# Substitutions in an antibody Fv against ribosomal protein eL27

The target was large ribosomal subunit protein eL27: MGKFMKPGKVVLVLAGGYSGHKVVIMKNIDDGTSDRPYSHALVAGIDRYPQKVTAAMGKNKITKRSKIKSFVKVYKYIHLMPTRYSVDIPLDKSVINKDIFRDPALKCKAQREAKIKFEERYKTGQNKWFFQKLRF

The starting Fv, numbered sequentially along each chain, was: VH: QVQLVQSGAEVKKPGASVKVSCKAFGYTFTDDLTHWVRQAPGQGLEWVGWIQNYFNYSRYAQKFQGRVTMTRDTSISTAYMELSRLRSDDTAVYYCARSSLLNLGIADSWGQGTMVTVSS VL: DIQMTQSPSSVSASVGDRVTIACQASQYINNGINWYQQRPGKAPQLLIYKATGLESGVPSRFSGSGSGTDFTLTINSLQPEDFATYYCQQATITSWTFGGGTKLEIK

Predicted starting complex, target first:
Amino acid sequence: MGKFMKPGKVVLVLAGGYSGHKVVIMKNIDDGTSDRPYSHALVAGIDRYPQKVTAAMGKNKITKRSKIKSFVKVYKYIHLMPTRYSVDIPLDKSVINKDIFRDPALKCKAQREAKIKFEERYKTGQNKWFFQKLRF
Amino acid sequence: QVQLVQSGAEVKKPGASVKVSCKAFGYTFTDDLTHWVRQAPGQGLEWVGWIQNYFNYSRYAQKFQGRVTMTRDTSISTAYMELSRLRSDDTAVYYCARSSLLNLGIADSWGQGTMVTVSS
Amino acid sequence: DIQMTQSPSSVSASVGDRVTIACQASQYINNGINWYQQRPGKAPQLLIYKATGLESGVPSRFSGSGSGTDFTLTINSLQPEDFATYYCQQATITSWTFGGGTKLEIK
């Protein structure tokens, strides 16, 4: 189980308001902590997915369609489904960490970091599966 | 397109186990979930669970926890469902169904069904 | 688990009729419902996904509507091949729940 939750792994959320959303593991905590005595992970994910873009589109339309809304959250492993996909998006762990939940300003900064890095990666055309909205 | 072909009908006694297979054709098996859905004679559809084909990672409906095991063999693109400690009310047609990782809530291809009869 | 209450359990209709089948979820599911057709002796086939989306190859006489907890499948101008059993299905990534089914019979 732990080998499927390593940083950079793409997993699916199984519970809560983001159920069915794709997230990337930021930090896996296989043995738990004193305040969370169960396996859990810090994740960064996509709340609102970008729209499709083509080379024929104008610069302004591409920019507008490339917008992403991100989130950061902690999940129990039982609420995550691993996938075979990984991403190498360089999310800054000094900004996105478990301490952000104690301060709304830190959480906002972490979500902005994820948003910026996800949008930068989306514009390169890499990791296409991660940026595709799942159907339910 | 995707085609799912299941193993043949089974007749079992109460207390036995049954293992049904579902072989996939026509697309990359490892990108999919395999769902199992059963239908007792004259009754509706009942979800049993799913397995992620790439990993041996699964979720079962609460009713079947402890009695069902789902596995797969990626080298032959085949998923399996094993149901143990069979009872007469487990008599049903067992279907496998496919969801892609893009369309996880949708069963877009179904196997032909496997009749499992449990009789004393 | 979310319960799906489907009505009616059966309906008799003639070719050319309009038929409406209802499904109610026990809790809010937004548009997270799919509809399947099952002909006698056959596996189910997907008709409608996410309440309103028509699956490829499904005739336009089929339509879905609703959101929240109340959903409807409508079949306009019934054809002979439409006499089958119809199921609604709620899907979360962790579980599926089917309605009890509606058998559509020729009058």

All structures and outcomes described here were predicted by computation, and none was measured in the laboratory.

## Heavy-chain L101Y and L104V

The first round combined heavy-chain L101Y and L104V, both in CDR-H3, and scored far below the starting design. Heavy-chain L101 had rested against target Y85 and W129, and heavy-chain L104 against target F136. The variant could not be placed reliably on the target, so its contacts offered no explanation. The tyrosine may have been too bulky or the valine too short, and neither was kept.

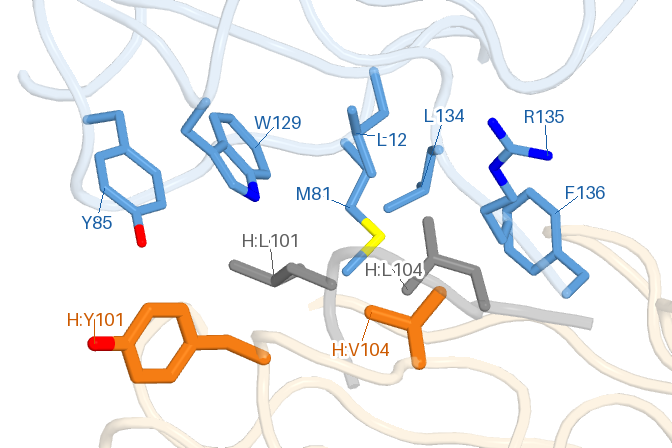
Heavy-chain L101Y and L104V (old side chains gray, new ones orange) are shown with target residues in blue, including Y85, W129 and F136. Here and below, any dashes link polar atoms that lie close in one sampled model; a bond that most other predictions lack is treated as absent in the text.

## Heavy-chain L102F

Heavy-chain L102F scored level with the running best, still the starting design, and was set aside. The phenylalanine lay against target W129 as the leucine had, and its backbone formed a hydrogen bond with that of target R135. A larger hydrophobic group apparently added little at this CDR-H3 position.

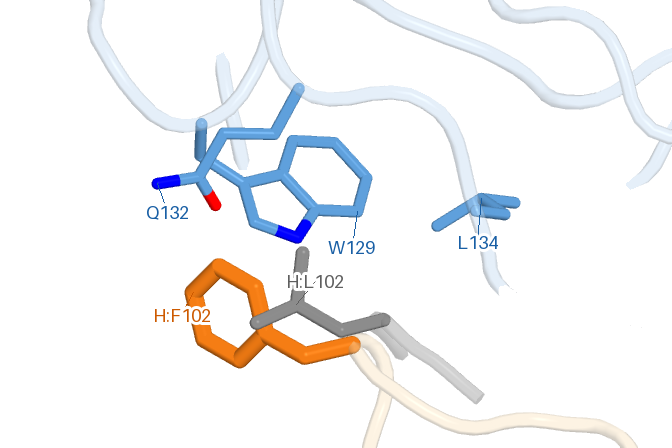
Heavy-chain L102F is shown with target W129, Q132 and L134.

## Heavy-chain F55E and L102E

With heavy-chain F55E and L102E, the design scored about the same as the running best, which stood. In CDR-H2, heavy-chain F55 had covered target F4, P82, T83 and R84, whereas the glutamate retained only F4. Heavy-chain E102 merely grazed target W129 and R135. New contacts may have compensated: heavy-chain Y54 hydrogen-bonded to target K9 and met T83, while heavy-chain L104 reached target L134.

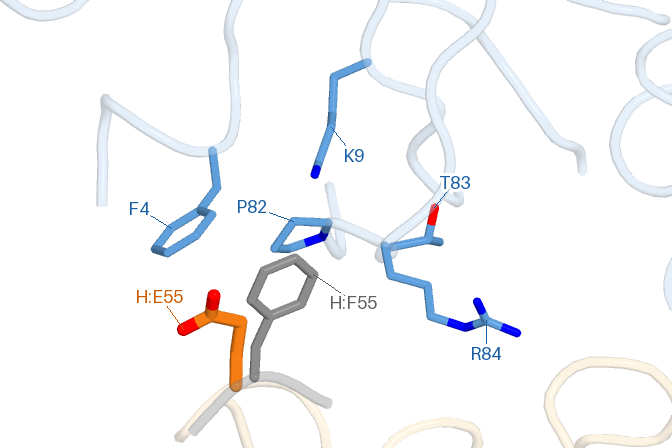
Heavy-chain F55E is shown with target F4, K9, P82, T83 and R84.

## Heavy-chain F55E and light-chain I93L

Pairing heavy-chain F55E with light-chain I93L made no appreciable difference, and neither was retained. The glutamate again gave up packing, but this time formed a salt bridge with target K9, a possible offset. In CDR-L3, the leucine kept the isoleucine's contacts with target L14 and F136 but lost L12.

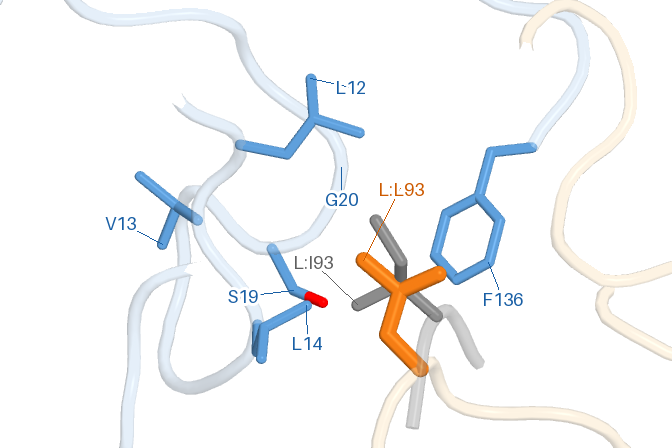
Light-chain I93L appears among target residues including L12, L14 and F136.

## Heavy-chain Q52V and N103D

Heavy-chain Q52V and N103D together scored on a par with the running best and were not adopted. Valine could not reproduce the glutamine's hydrogen bond to the backbone of target P82 and leaned on target M81 instead. The aspartate packed against target R135, replacing a hydrogen bond with a salt bridge. These effects may have cancelled, or both may have been small.

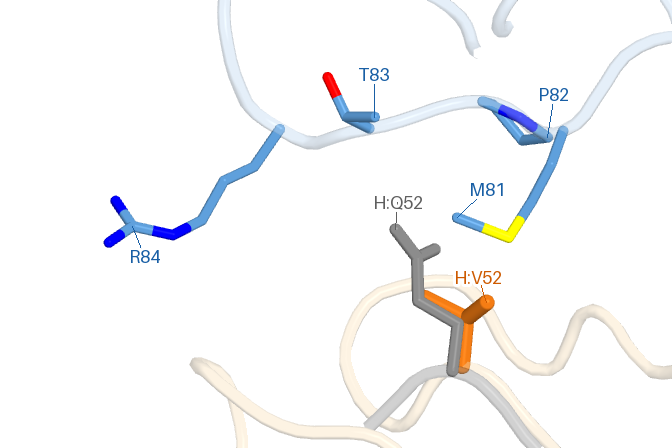
Heavy-chain Q52V is shown with target M81 through R84.

## Heavy-chain Y57W and L102E

The round with heavy-chain Y57W and L102E ended roughly even, leaving the running best in place. In CDR-H2, tryptophan preserved the tyrosine's packing against target M1, M81 and P82 and its hydrogen bond to the L80 backbone, adding packing with M5 and L80. The glutamate exchanged contact with target W129 for a salt bridge to R84 and a hydrogen bond to Y85. The contacts did not explain the lack of gain.

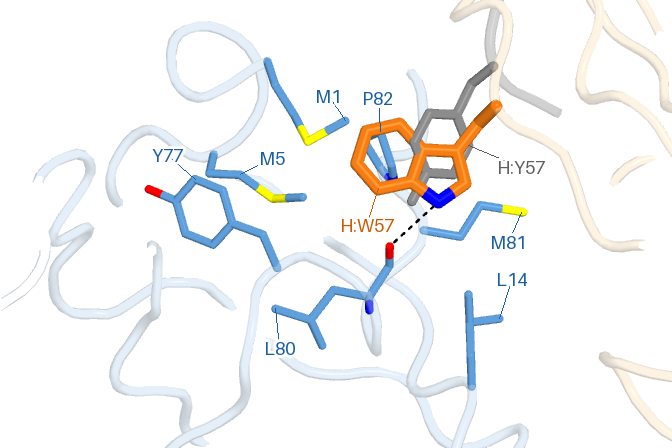
Heavy-chain Y57W appears with target residues including M1, M5, L80, M81 and P82.

## Heavy-chain Y54H and F55W

The adjacent substitutions heavy-chain Y54H and F55W scored neither above nor below the running best and were dropped. The tyrosine had lain against target R84, while the histidine only brushed target F4. Tryptophan maintained the phenylalanine's contacts with target F4, P82 and T83, but not R84. Aromatic packing against that arginine therefore seemed dispensable.

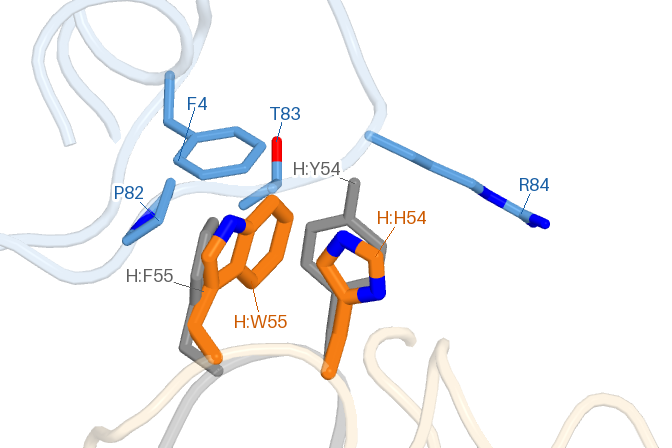
Heavy-chain Y54H and F55W are shown with target F4, P82, T83 and R84, with the old binder superimposed on the new pose.

## Heavy-chain L104D

On its own, heavy-chain L104D matched the running best without replacing it. The leucine's contact with target F136 gave way to aspartate packing against target R135, which lost its hydrogen bond to heavy-chain N103. Tolerance of so different a side chain suggested that the leucine contributed little, casting suspicion on heavy-chain L101Y in the first round without isolating it.

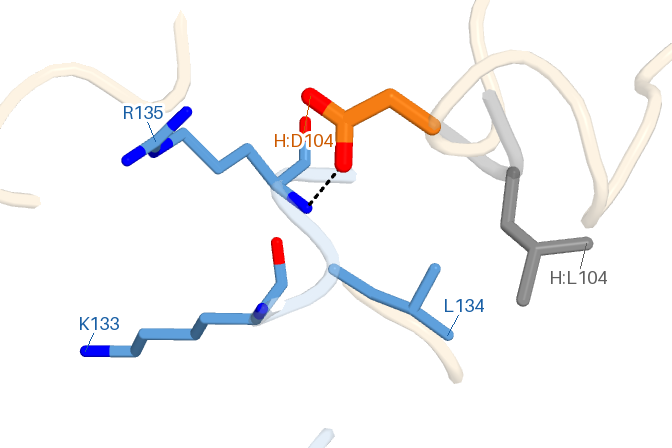
Heavy-chain L104D is shown with target K133, L134 and R135, with the old binder overlaid on the new pose.

## Heavy-chain L102E and L104F

Heavy-chain L102E with L104F scored above the starting design and became the running best. The glutamate hydrogen-bonded to target W129, where leucine had simply packed, and the phenylalanine preserved contact with target F136. The backbones of heavy-chain E102, F104 and G105 all formed hydrogen bonds with the backbone of target R135.

This pairing plausibly fixed CDR-H3 along the target's C-terminus. Heavy-chain L102E had brought no gain with other partners, which pointed toward the phenylalanine or the combination, but L104F was never tried alone.

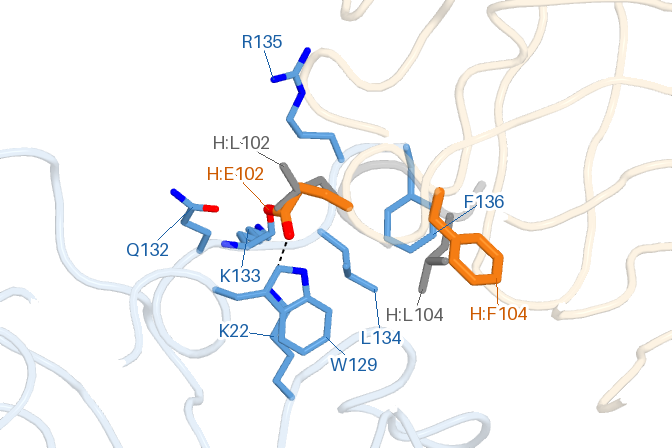
Heavy-chain L102E and L104F appear with target residues including W129, R135 and F136.

## Heavy-chain Y57F and light-chain I93L

Adding heavy-chain Y57F and light-chain I93L left the design level with the new running best, so neither was carried forward. In this background the tyrosine touched target M81 and P82, and phenylalanine extended that patch to M1 and L14. The leucine held target L14, G20 and F136 but released L12, and heavy-chain N103 stopped packing against target R135. A loss at one site could have masked a gain at the other.

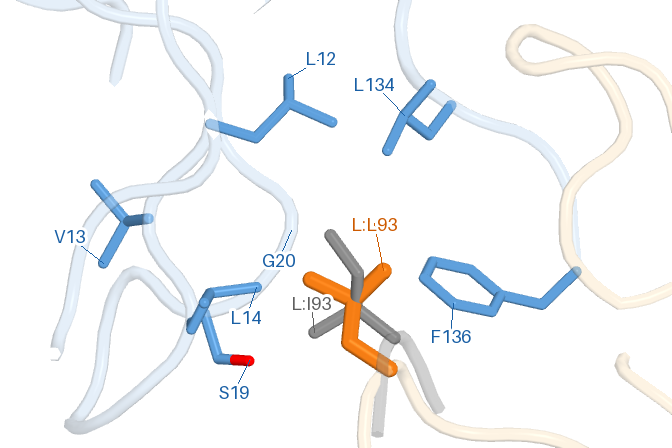
Light-chain I93L is shown with target residues including L12, L14, G20 and F136.

## Heavy-chain E102D and light-chain A91R

The variant carrying heavy-chain E102D and light-chain A91R scored below the running best and was discarded. Aspartate retained the glutamate's hydrogen bonds to target W129 and R135. In CDR-L3, arginine touched target F136 as alanine had and added a hydrogen bond to its backbone. However, heavy-chain F104 and G105 lost their backbone bonds to target R135. Either the shorter acid or the much larger arginine may have shifted CDR-H3 out of alignment.

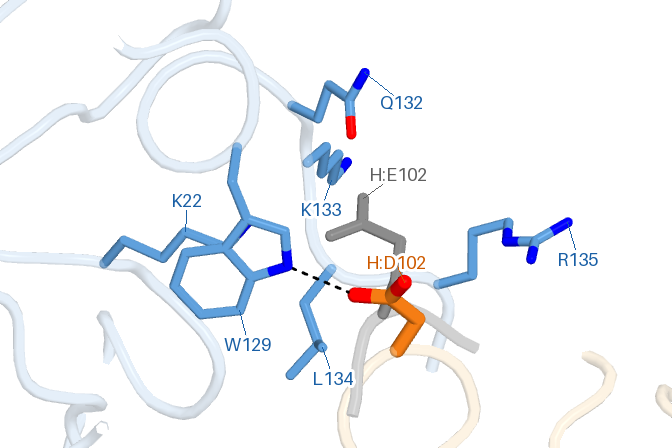
Heavy-chain E102D appears with target residues including K22, W129 and R135.

## Heavy-chain Y54E

The single substitution heavy-chain Y54E scored above the running best and was carried forward. Whereas the tyrosine had packed against target R84, the glutamate scarcely reached it. Meanwhile heavy-chain D31 gained packing with that arginine, and light-chain I93 with target S19. Direct contact explained little, but extra negative charge near a basic residue may have helped, since electrostatic attraction does not require close packing.

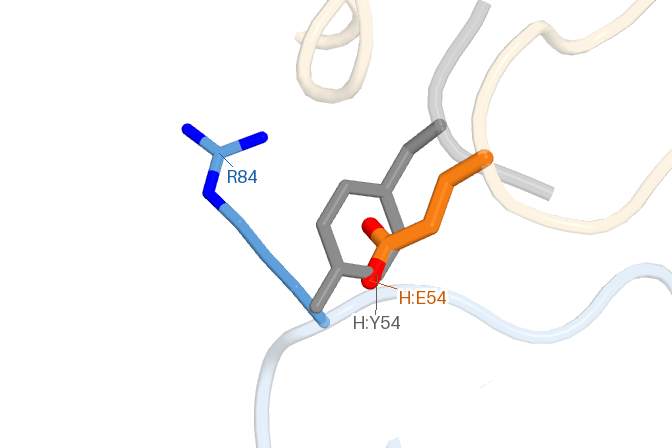
Heavy-chain Y54E is shown with target R84.

## Heavy-chain Q52N

Heavy-chain Q52N scored about even with the running best and was not kept. The shorter amide still touched target M81 but lost the hydrogen bond to the P82 backbone. Target R84 also switched its salt bridge from heavy-chain D31 to heavy-chain E54. Together with the earlier valine, this suggested that the glutamine's hydrogen bond was not essential.

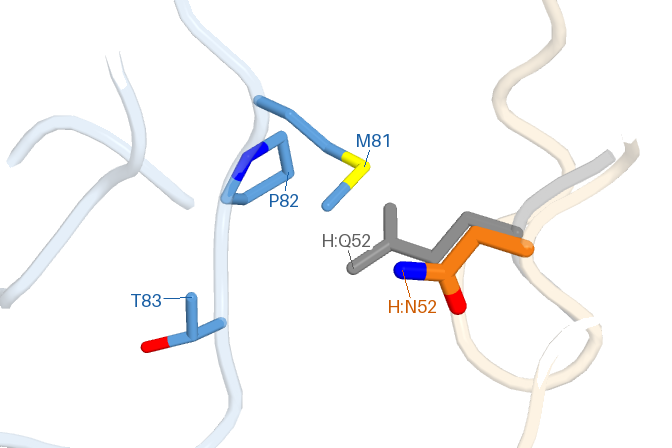
Heavy-chain Q52N is shown with target M81, P82 and T83.

## Heavy-chain E102Y and light-chain I93M

Heavy-chain E102Y and light-chain I93M effectively tied with the running best, which was retained. Tyrosine forfeited the glutamate's salt bridge to target R84 and its interactions with Y85 and W129, yet preserved the backbone bond to R135. Methionine traded target S19 for L134 while keeping L12, L14, G20 and F136. Unless the methionine compensated, the backbone at heavy-chain position 102 probably mattered more than its side chain.

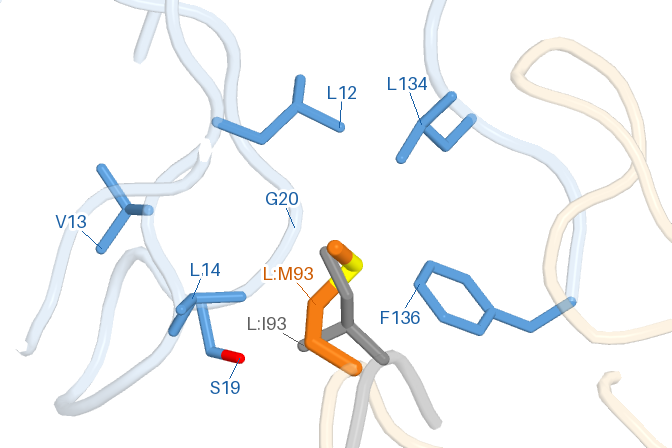
Light-chain I93M appears with target residues including L12, L14, L134 and F136.

## Light-chain I93L

Introduced alone, light-chain I93L scored below the running best, and isoleucine stayed. The leucine likewise exchanged target S19 for L134. Elsewhere, heavy-chain G105 lost its backbone bond to target R135, while target F136 lost a hydrogen bond from light-chain N34 and packing from light-chain A91. Altered branching may have disturbed the seating of the target's C-terminus. Because this substitution had appeared in two neutral pairs, its cost either depended on context or had been offset.

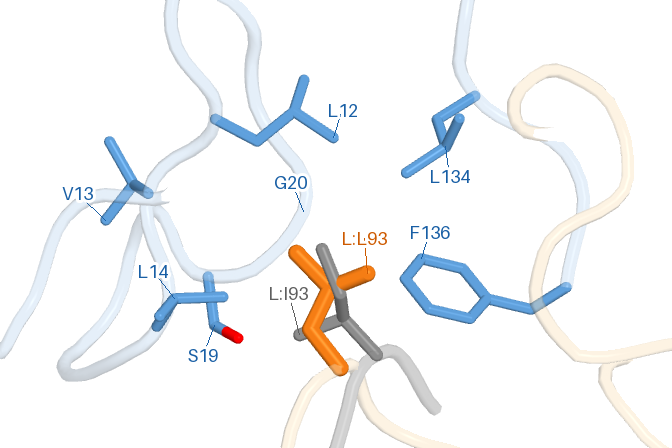
Light-chain I93L is shown with target residues including S19, L134 and F136.

## Heavy-chain Y57F and light-chain G32N

Combined, heavy-chain Y57F and light-chain G32N scored above the running best, and both were adopted. The tyrosine had been touching target L80 and M81, whereas phenylalanine contacted M1, L14, M81 and P82, a nonpolar patch plausibly suited to a ring without a hydroxyl. In CDR-L1, asparagine packed against target F136, which glycine had hardly reached. Either substitution, or both, could have produced the gain.

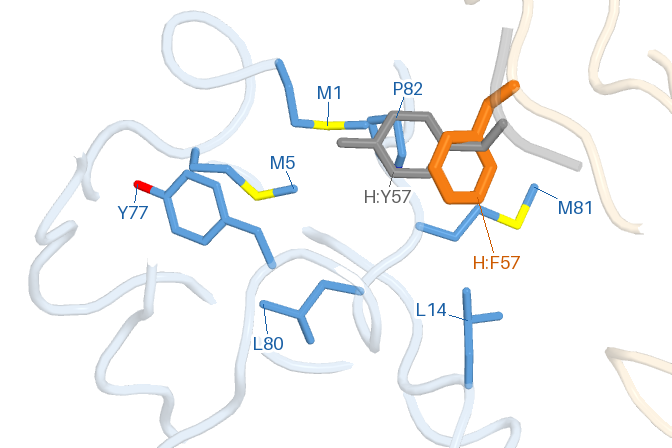
Heavy-chain Y57F appears with target residues including M1, L14, M81 and P82.

## Heavy-chain N103L and light-chain N30Y

With heavy-chain N103L and light-chain N30Y, the design scored far below the running best and was rejected. Leucine packed against target R135, which the asparagine had only skimmed, but that arginine lost its backbone bond to heavy-chain E102 and its contact with light-chain K50. Heavy-chain L101 also parted from target Y85. Neither residue at light-chain position 30 touched the target consistently. The leucine may have distorted CDR-H3, although an indirect effect of the tyrosine could not be excluded.

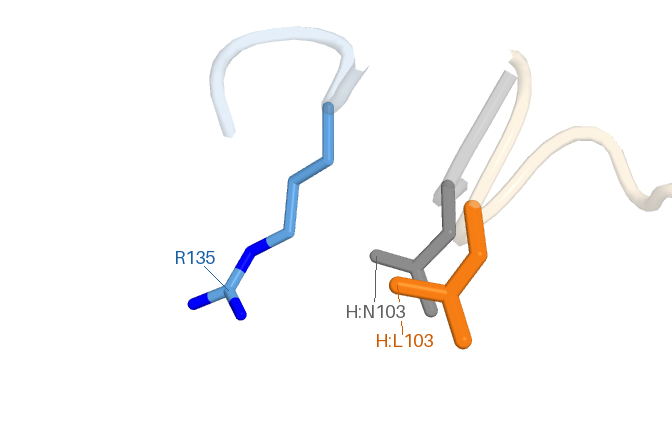
Heavy-chain N103L is shown with target R135.

## Heavy-chain Y54E, Y57F, L102E and L104F with light-chain G32N

The best design overall carried these five substitutions and scored far above the start, with a confidently predicted interface.

Its sequence was: VH: QVQLVQSGAEVKKPGASVKVSCKAFGYTFTDDLTHWVRQAPGQGLEWVGWIQNEFNFSRYAQKFQGRVTMTRDTSISTAYMELSRLRSDDTAVYYCARSSLENFGIADSWGQGTMVTVSS VL: DIQMTQSPSSVSASVGDRVTIACQASQYINNNINWYQQRPGKAPQLLIYKATGLESGVPSRFSGSGSGTDFTLTINSLQPEDFATYYCQQATITSWTFGGGTKLEIK

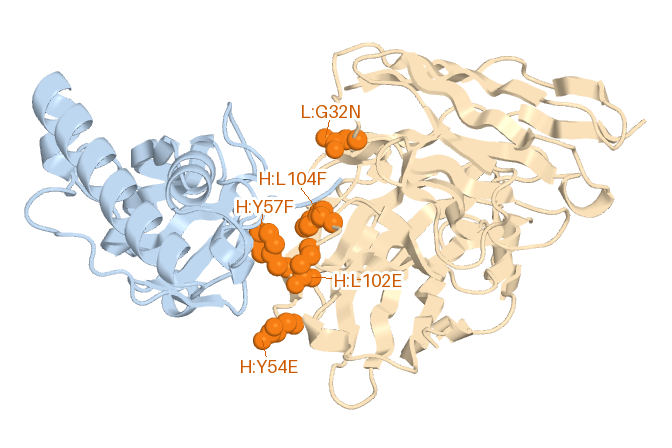
The final complex is shown with the target in pale blue, the binder in pale orange and the side chains that differ from the start as orange spheres.

The predictions favored a binder that held the target's C-terminal R135 and F136. Heavy-chain E102, F104 and G105 paired with the arginine through their backbones, while heavy-chain F104 and light-chain N32, A91 and I93 surrounded the phenylalanine. The preferred arrangement had an aromatic ring at heavy-chain 104, a small residue at light-chain 91 and isoleucine at light-chain 93, which also covered target L12 and L14. Leucine remained at heavy-chain 101, against target Y85 and W129.

Elsewhere, the predictions favored acidic side chains near target R84, supplied by heavy-chain D31 and E54, and a nonpolar ring at heavy-chain 57, which joined heavy-chain W50 against target M81. Heavy-chain positions 52, 55 and 102 accepted varied side chains.

They disfavored light-chain I93L alone and three pairs whose members were not tested singly: heavy-chain L101Y with L104V, heavy-chain E102D with light-chain A91R, and heavy-chain N103L with light-chain N30Y. Every lower-scoring variant that could be modelled reliably had lost part of the backbone pairing with target R135, so preserving it appeared more valuable to predicted binding than adding contacts.